The target is a cupin type-2 domain-containing protein from unclassified Candidatus Rokubacteria.

Target sequence: MHYRGGDLEVMVVEVAAERSLTDPMLQGQSSWHLVLEGQALFEVGGARWELLPDESLRLETATPYTIVNPSPTRLRVLSVVSGPRGVECEGGL

Starting antibody Fv, numbered sequentially along each chain (H: marks heavy, L: light, and unprefixed residues are the target's): VH: QVQLVQSGAEVKKPGSSVKVSCKASGGSFPSAHVIISWVRQAPGQGLEWMGGIAVTYGTLNYAQKFQGRVTITADESTSTAYMELSSLRSEDTAVYYCARLNEHGVMAVWGQGTTVTVSS VL: DIQMTQSPSSVSTSVGDRVTITCRASQDIDDDLAWYQQKPGKAPKLLIYDADNLESGVPSRFSGSGSGTDFTLTISTLQPEDFATYYCQQNYDSPKTFGGGTKVDIK

The predicted pose of the binder on its target:
């Protein structure tokens, strides 16, 4: 799933078992991430957050983040990115 | 360059246990997504995945065939993973490998292997 | 468990030949397939990940293709160092499973 309208981009990111994806953000952009299924580890600037289903994380700075799926089952994350348009992340989907 | 160095060969009796170590050398277990898998290979046979561990979180995944007999652990401070197989039988005679997964979930770096011989 | 059926089980061939090895999954695994090379007495070495991506340092004569259930490893011009056993492996679902291997021998 991928939706874009105005300053908002909405996608479902799927991360296969024991894989990771890195998605850099631009300065001024924010994002929200909600785990739909599985277990997610977010790494942002050396800090780490573990998210389980129905848990979410808001990221406010243009700092690269990595989504890690440490488990043997599929991870699905609803990601919403908002802010000034300039660069879209195409990495690791 | 990261290498995985495993403990030495072992000869064991049926019913006993073996614990194989796998140490990262030339670097540490970097970042939170280090995953170590264990794979064995019986003489003249193919490769068989046993399970793995996401080191920092302790998230474990065991192949059902080995559930109850295998224990996988890791010590992040020493960059070492361990696999212990209990209730050994002659059919457990094999070379045991550890491997580190990359971001694509594939076994990109392998240890040299540890030969375990189970005989009476 | 996802079963990986690899063929042929062995092939005798000559330096310079084109070698094709196939791997079939018992269910759709998207492109979550790796190929490994193993020489006697050595650990396996990763060649291909995600069906068609060449691992760094692997010669360009190796290539992979396929998606879903049918996958192929091709060695375009076999070299003396390519005589080995090759394994496919799915990483789509647990337990991770390997094909039975294909031994590539000198004719």
């Amino acid at each position: 799933m991928h939706y874009r309208g105005g300053d908002l981009e909405v996608m479902v990111v799927e991360v296969a078992a024991e894989r990771s994806l890195t998605d850099p953000m631009l300065q001024g952009q924010s994002s929200w991430h909600l785990v739909l299924e599985g277990q997610a580890l977010f790494e942002v600037g050396g800090a780490r957050w573990e998210l389980l289903p129905d848990e979410s994380l808001r990221l406010e700075t243009a700092t690269p983040y990595t989504i890690v799926n440490p488990s043997p089952t599929r991870l699905r994350v609803l990601s919403v990115v908002s802010g000034p348009r300039g660069v879209e992340c195409e990495g690791g989907l | 360059q990261v290498q995985l160095v495993q403990s030495g060969a072992e000869v064991k009796k049926p019913g006993s246990s073996v614990k194989v170590s796998c140490k990262a050398s030339g670097g540490s277990f970097p970042s939170a997504h280090v995953i170590i898998s264990w794979v064995r290979q019986a003489p003249g046979q193919g490769l068989e995945w046993m399970g793995g561990i996401a080191v920092t979180y302790g998230t474990l995944n065991y192949a059902q065939k080995f559930q109850g007999r295998v224990t996988i652990t890791a010590d992040e401070s020493t960059s070492t993973a361990y696999m212990e197989l209990s209730s050994l039988r002659s059919e457990d005679t094999a070379v045991y490998y550890c491997a580190r997964l990359n971001e694509h979930g594939v076994m990109a770096v392998w240890g040299q292997g540890t030969t375990v011989t189970v005989s009476s | 468990d996802i079963q990986m059926t690899q063929s042929p089980s062995s092939v005798s061939t000559s330096v310079g030949d084109r070698v094709t090895i196939t791997c079939r999954a018992s269910q759709d695994i998207d492109d979550d397939l790796a190929w490994y090379q193993q020489k006697p007495g050595k650990a396996p070495k990763l060649l291909i990940y995600d069906a068609d991506n060449l691992e760094s340092g692997v010669p360009s004569r190796f290539s992979g293709s396929g998606s879903g259930t049918d996958f192929t490893l091709t060695i375009s011009t076999l070299q003396p160092e390519d005589f080995a056993t090759y394994y496919c492996q799915q990483n789509y679902d647990s337990p991770k499973t390997f094909g039975g291997g294909t031994k590539v021998d000198i004719k």

Every structure here was modeled, so every binding outcome is a prediction rather than a measurement.

Round 1 changed P to T at position H:30, Y to F at H:57 and H to Y at H:104. The starting design had no reliable placement, so the old contacts were unknown. Predicted affinity increased, and this became the baseline. H:T30 made a backbone hydrogen bond to R48, H:F57 lay against L41, R48 and E50, and H:Y104 met R19 through packing and a backbone hydrogen bond. Phenylalanine plausibly suited the leucine and the nonpolar stems of its charged neighbors.

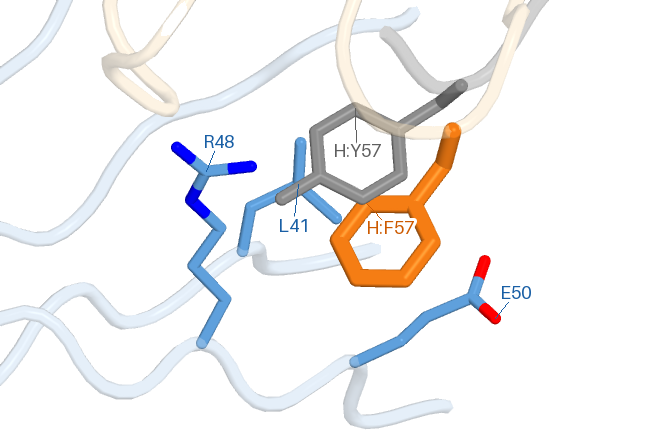
Y to F at H:57 beside L41, R48 and E50, with the old side chain gray, the new one orange and target residues blue. The close-ups each come from a single predicted structure, whose polar contacts are dashed; only those that persist from model to model count as bonds in the text.

Round 2 changed T to S at H:59, which had rested on P70, and Y to D at H:104, the partner of R19. The model reported impaired binding, and both were dropped. The variant could not be placed reliably. Both changes removed nonpolar surface, which aspartate's possible attraction to R19 apparently did not offset.

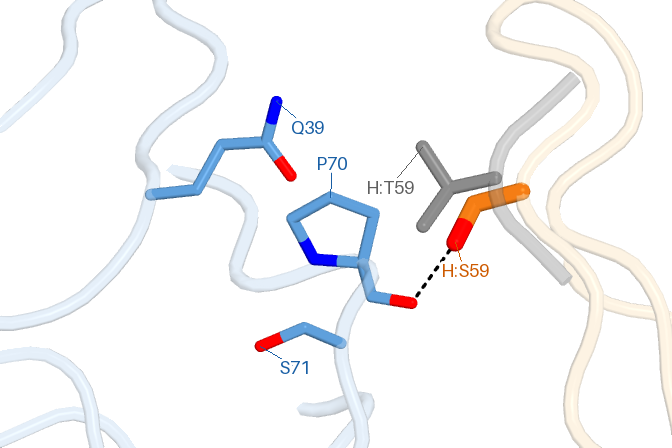
T to S at H:59, with Q39, P70 and S71.

Round 3 changed Y to S at H:104, beside R19, and K to Y at L:96, which had formed a salt bridge with E18. The takeaway: predicted binding deteriorated sharply, and the baseline stood. No dependable complex emerged. Losing either the ring or the charge pair could have been responsible.

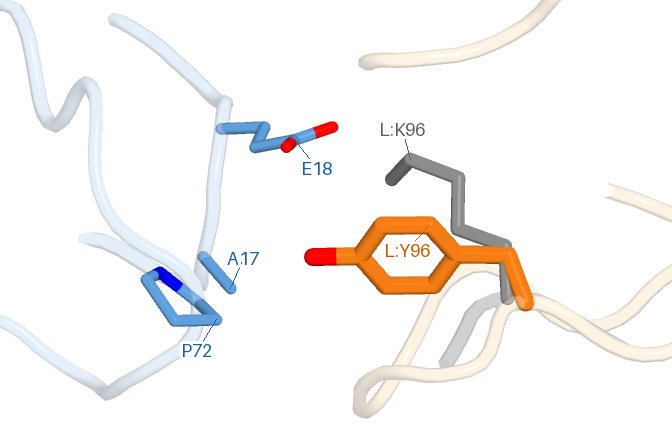
K to Y at L:96, near A17, E18 and P72.

Round 4 changed E to G at H:103, Y to W at L:92 and S to R at L:94. The glutamate's backbone had hydrogen-bonded to that of S20, the tyrosine had touched R74, and the serine P72. Predicted affinity declined, so none was kept. The binding mode became uncertain. Glycine may have loosened CDR-H3, or the larger residues crowded CDR-L3.

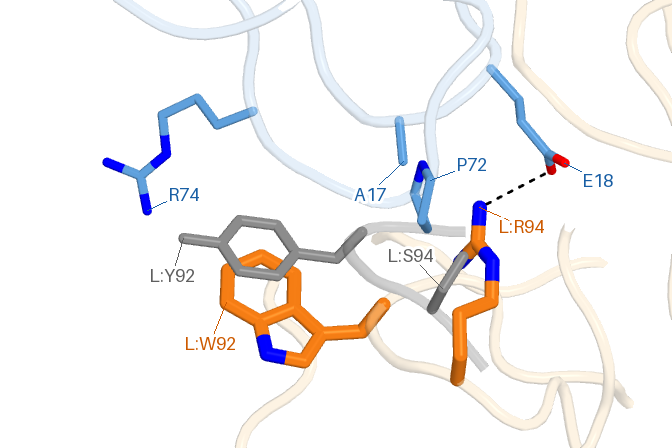
S to R at L:94 and Y to W at L:92, with A17, E18, P72 and R74.

Round 5 changed T to I at H:30, S to V at H:37 and S to E at L:94. The old residues had, respectively, made a backbone hydrogen bond to R48, grazed E18 and rested on P72. The variant was predicted to perform far worse than the baseline and was discarded. It had no trustworthy placement. With either charge now tried at L:94, a long charged side chain looked a possible misfit against proline.

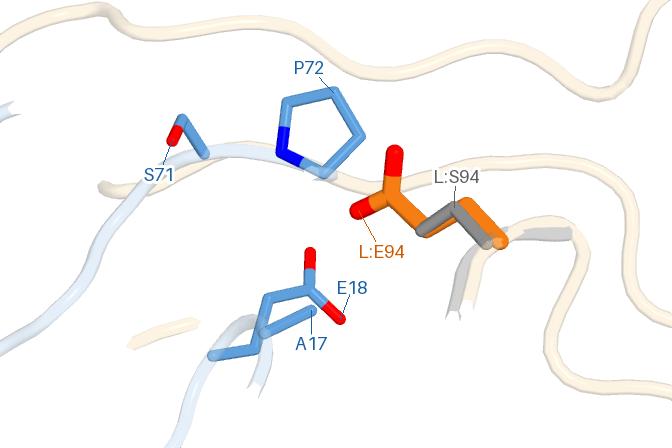
S to E at L:94, laid onto the earlier design's pose, with A17, E18, S71 and P72.

Round 6 changed T to I at H:30, the backbone partner of R48, and F to Y at H:57, which had covered L41, R48 and E50. Computed affinity decreased steeply, leaving the baseline in place. The model could not settle on a complex. The restored hydroxyl may have been awkward to bury, though isoleucine was equally suspect.

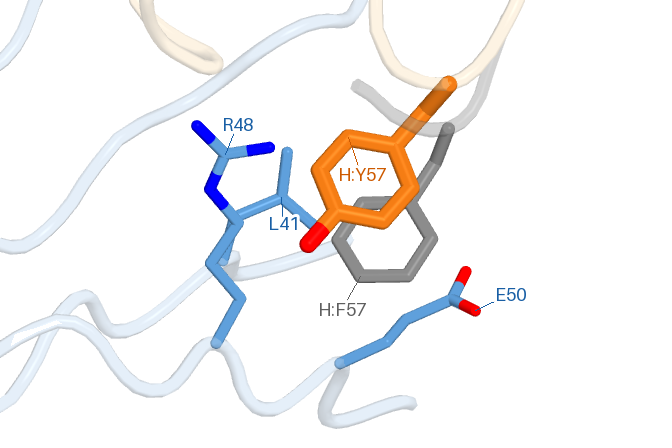
F to Y at H:57, against L41, R48 and E50.

Round 7 changed H to R at H:33 and T to A at H:56. The histidine had hydrogen-bonded to E43 and touched T66, while the threonine had leaned on R48. The model reported greatly improved binding, making this the new baseline. H:R33 kept the T66 contact but not the hydrogen bond, and H:A56 still met R48. Nearby, H:A32 left R48 and gained a backbone hydrogen bond to E43, while H:N61 lost contact with S71. A positive charge near E43, or a smaller residue letting the loops settle, might have helped, but the contacts did not readily explain so large a gain.

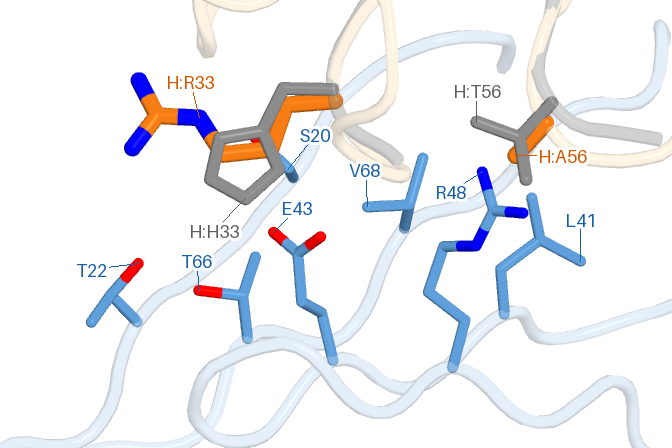
H to R at H:33 and T to A at H:56, among S20, T22, L41, E43, R48, T66 and V68.

Round 8 changed N to H at H:61, which had touched P72, and D to E at L:50, which had formed a salt bridge with R19. The upshot: predicted binding deteriorated, and neither was retained. Yet H:H61 hydrogen-bonded to the P70 backbone and touched S71 and P72, while L:E50 kept the salt bridge and added packing on R19. These richer contacts left the decline unexplained.

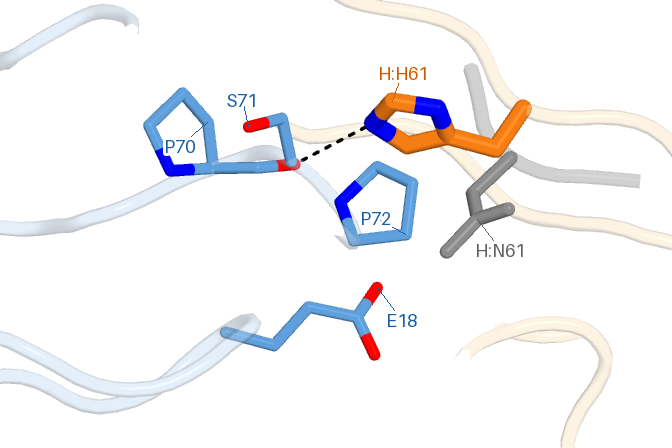
N to H at H:61, with E18, P70, S71 and P72.

Round 9 changed A to T at H:32, F to Y at H:57 and N to I at H:61. The alanine had sat against E43 with its backbone hydrogen bond, the phenylalanine had spanned L41, R48, W49 and E50, and the asparagine had met P72. Predicted affinity declined heavily, and the baseline stayed. No reliable arrangement was found. Tyrosine at H:57 was again a suspect, but the branched replacements could also have crowded the interface.

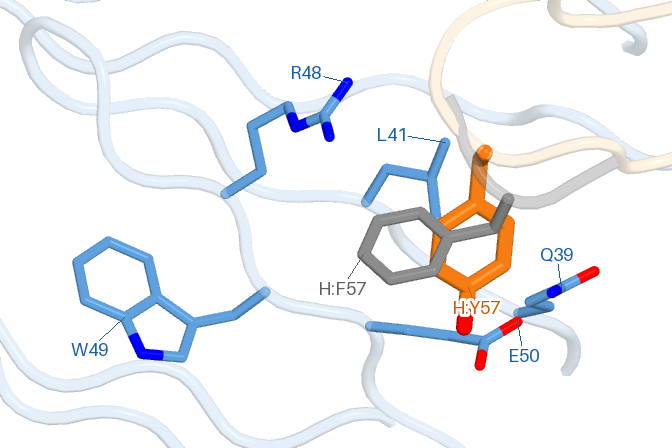
F to Y at H:57, laid onto the earlier design's pose, with Q39, L41, R48, W49 and E50.

Round 10 changed R to L at H:33, which had lain on T66, and S to K at L:94, beside P72. This variant was expected to perform far worse than the baseline and was set aside. Its placement was uncertain. Leucine removed the positive charge near E43, and lysine was another long charged residue facing proline; either could have hurt.

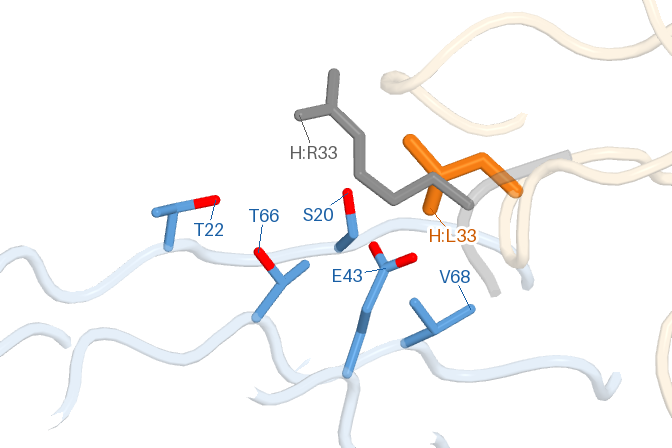
R to L at H:33, with S20, T22, E43, T66 and V68.

Round 11 changed L to N at H:101, which had packed against E18, and Y to W at H:104, by then only brushing R19. Modeled affinity decreased sharply, so both were rejected. No convincing complex formed. Asparagine perhaps gave up useful nonpolar contact, or tryptophan was too bulky.

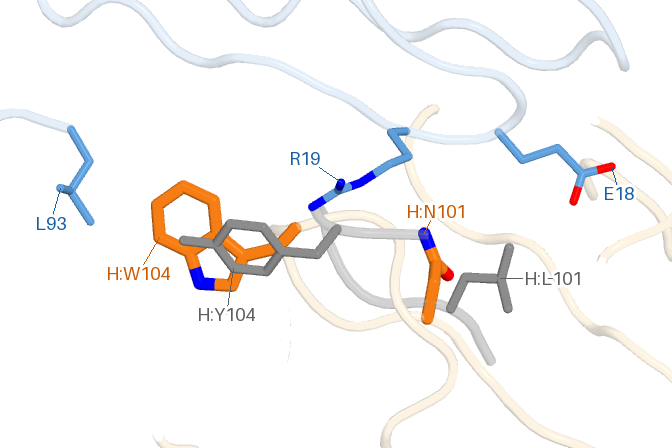
Y to W at H:104 and L to N at H:101, near E18, R19 and L93.

Round 12 changed F to M at H:57, on the patch around L41, and Y to L at H:104, at the edge of R19. The model reported severely impaired binding, and the baseline held. H:M57 reached L41 and E50 but lost R48 and W49, and H:S31 lost its hydrogen bond to E43. H:L104 made a backbone hydrogen bond to R19. The shrunken footprint suggested that a flexible chain could not replace the flat ring at H:57, though leucine may have shared the blame.

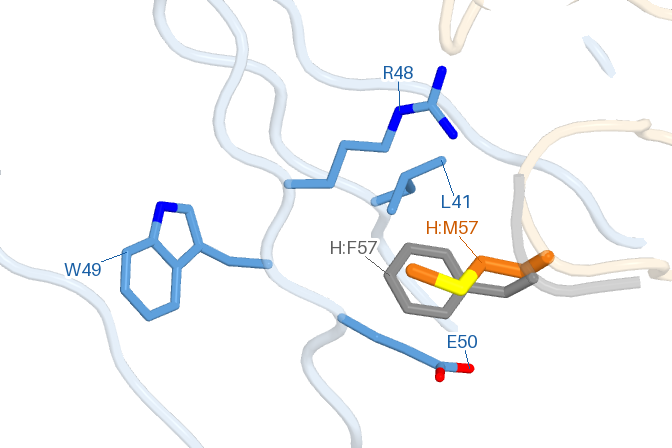
F to M at H:57, with L41, R48, W49 and E50.

Round 13 changed A to M at H:56, N to P at H:61 and Y to W at L:92. The old residues had touched R48, P72 and, faintly, A17, respectively. The takeaway: predicted binding deteriorated greatly, and nothing carried forward. The binder had no dependable position. Added bulk may have clashed, or proline may have distorted CDR-H2.

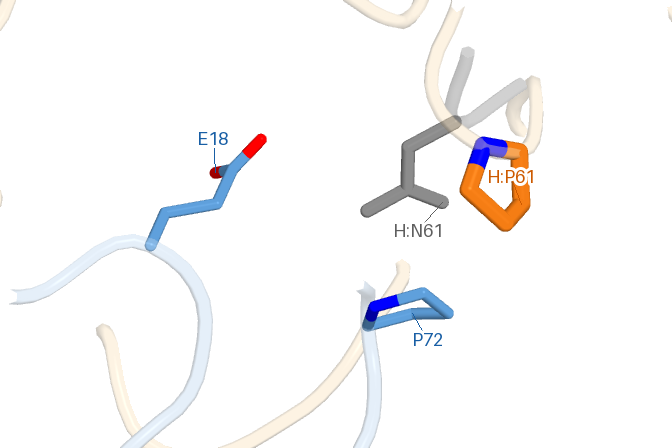
N to P at H:61, laid onto the earlier design's pose, with E18 and P72.

Round 14 changed S to D at H:31, N to D at H:61 and Y to W at H:104. The serine had hydrogen-bonded to E43, the asparagine had touched P72, and the tyrosine had skimmed R19. Predicted affinity declined steeply, and the baseline remained. The complex could not be modeled with confidence. Aspartate at H:31 would likely repel E43, although it was not tested alone.

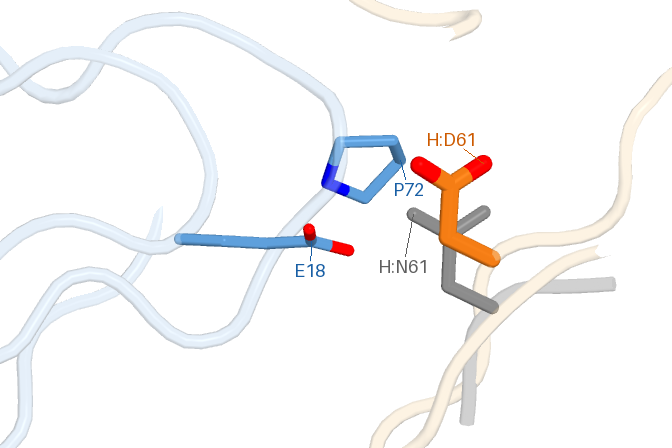
N to D at H:61, near E18 and P72.

Round 15 changed N to G at L:91, which had grazed A17 and R19, and S to T at L:94, which had rested on P72. The variant was predicted to perform better than the baseline and replaced it. L:G91 made no consistent target contact, while L:T94 stayed on P72. Threonine's extra methyl may have suited the proline ring, or glycine may have eased the loop's fit.

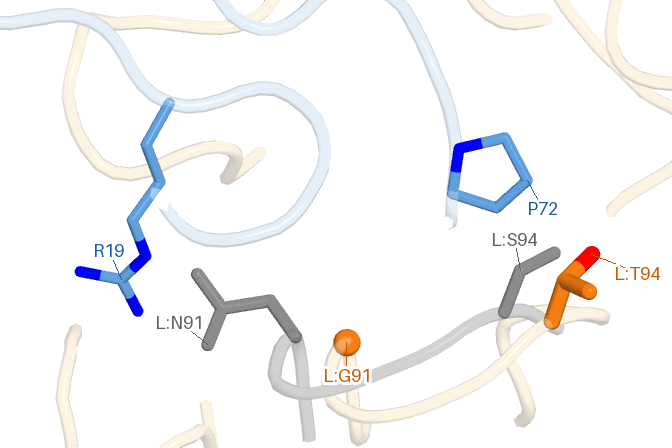
S to T at L:94 and N to G at L:91, with R19 and P72.

The best design combined the changes from rounds 1, 7 and 15. It was predicted to bind far better than the start, with moderate confidence in its interface.

Final sequence: VH: QVQLVQSGAEVKKPGSSVKVSCKASGGSFTSARVIISWVRQAPGQGLEWMGGIAVAFGTLNYAQKFQGRVTITADESTSTAYMELSSLRSEDTAVYYCARLNEYGVMAVWGQGTTVTVSS VL: DIQMTQSPSSVSTSVGDRVTITCRASQDIDDDLAWYQQKPGKAPKLLIYDADNLESGVPSRFSGSGSGTDFTLTISTLQPEDFATYYCQQGYDTPKTFGGGTKVDIK

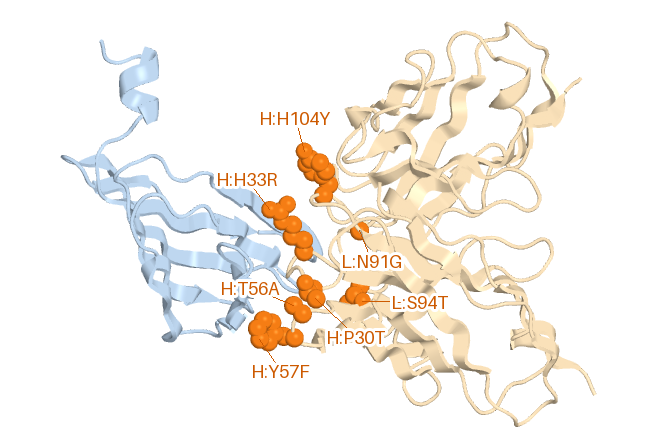
The whole final complex, with the target pale blue, the binder pale orange and side chains that differ from the start as orange spheres.

Since changes always came in groups, preferences at single positions remained inferences. The predictions favored phenylalanine at H:57 across L41, R48, W49 and E50, with a small alanine at H:56. They also favored complementary charges: in the final model, H:R33 paired with E43, L:K96 with E18, L:D32 and L:D50 with R19, and framework H:E76 with R48. Backbone hydrogen bonds tied H:T30 to R48, H:A32 to E43, H:E103 to S20 and H:Y104 to R19, while H:S31 hydrogen-bonded to E43 and H:L101 packed against E18. The P70 to P72 loop suited compact, uncharged partners, namely H:A54, H:T59, H:N61 and L:T94.

The predictions argued against long charged residues at L:94, tyrosine or methionine at H:57, isoleucine at H:30, an acid facing E43, and replacing H:N61 or H:Y104 with any of the alternatives tried.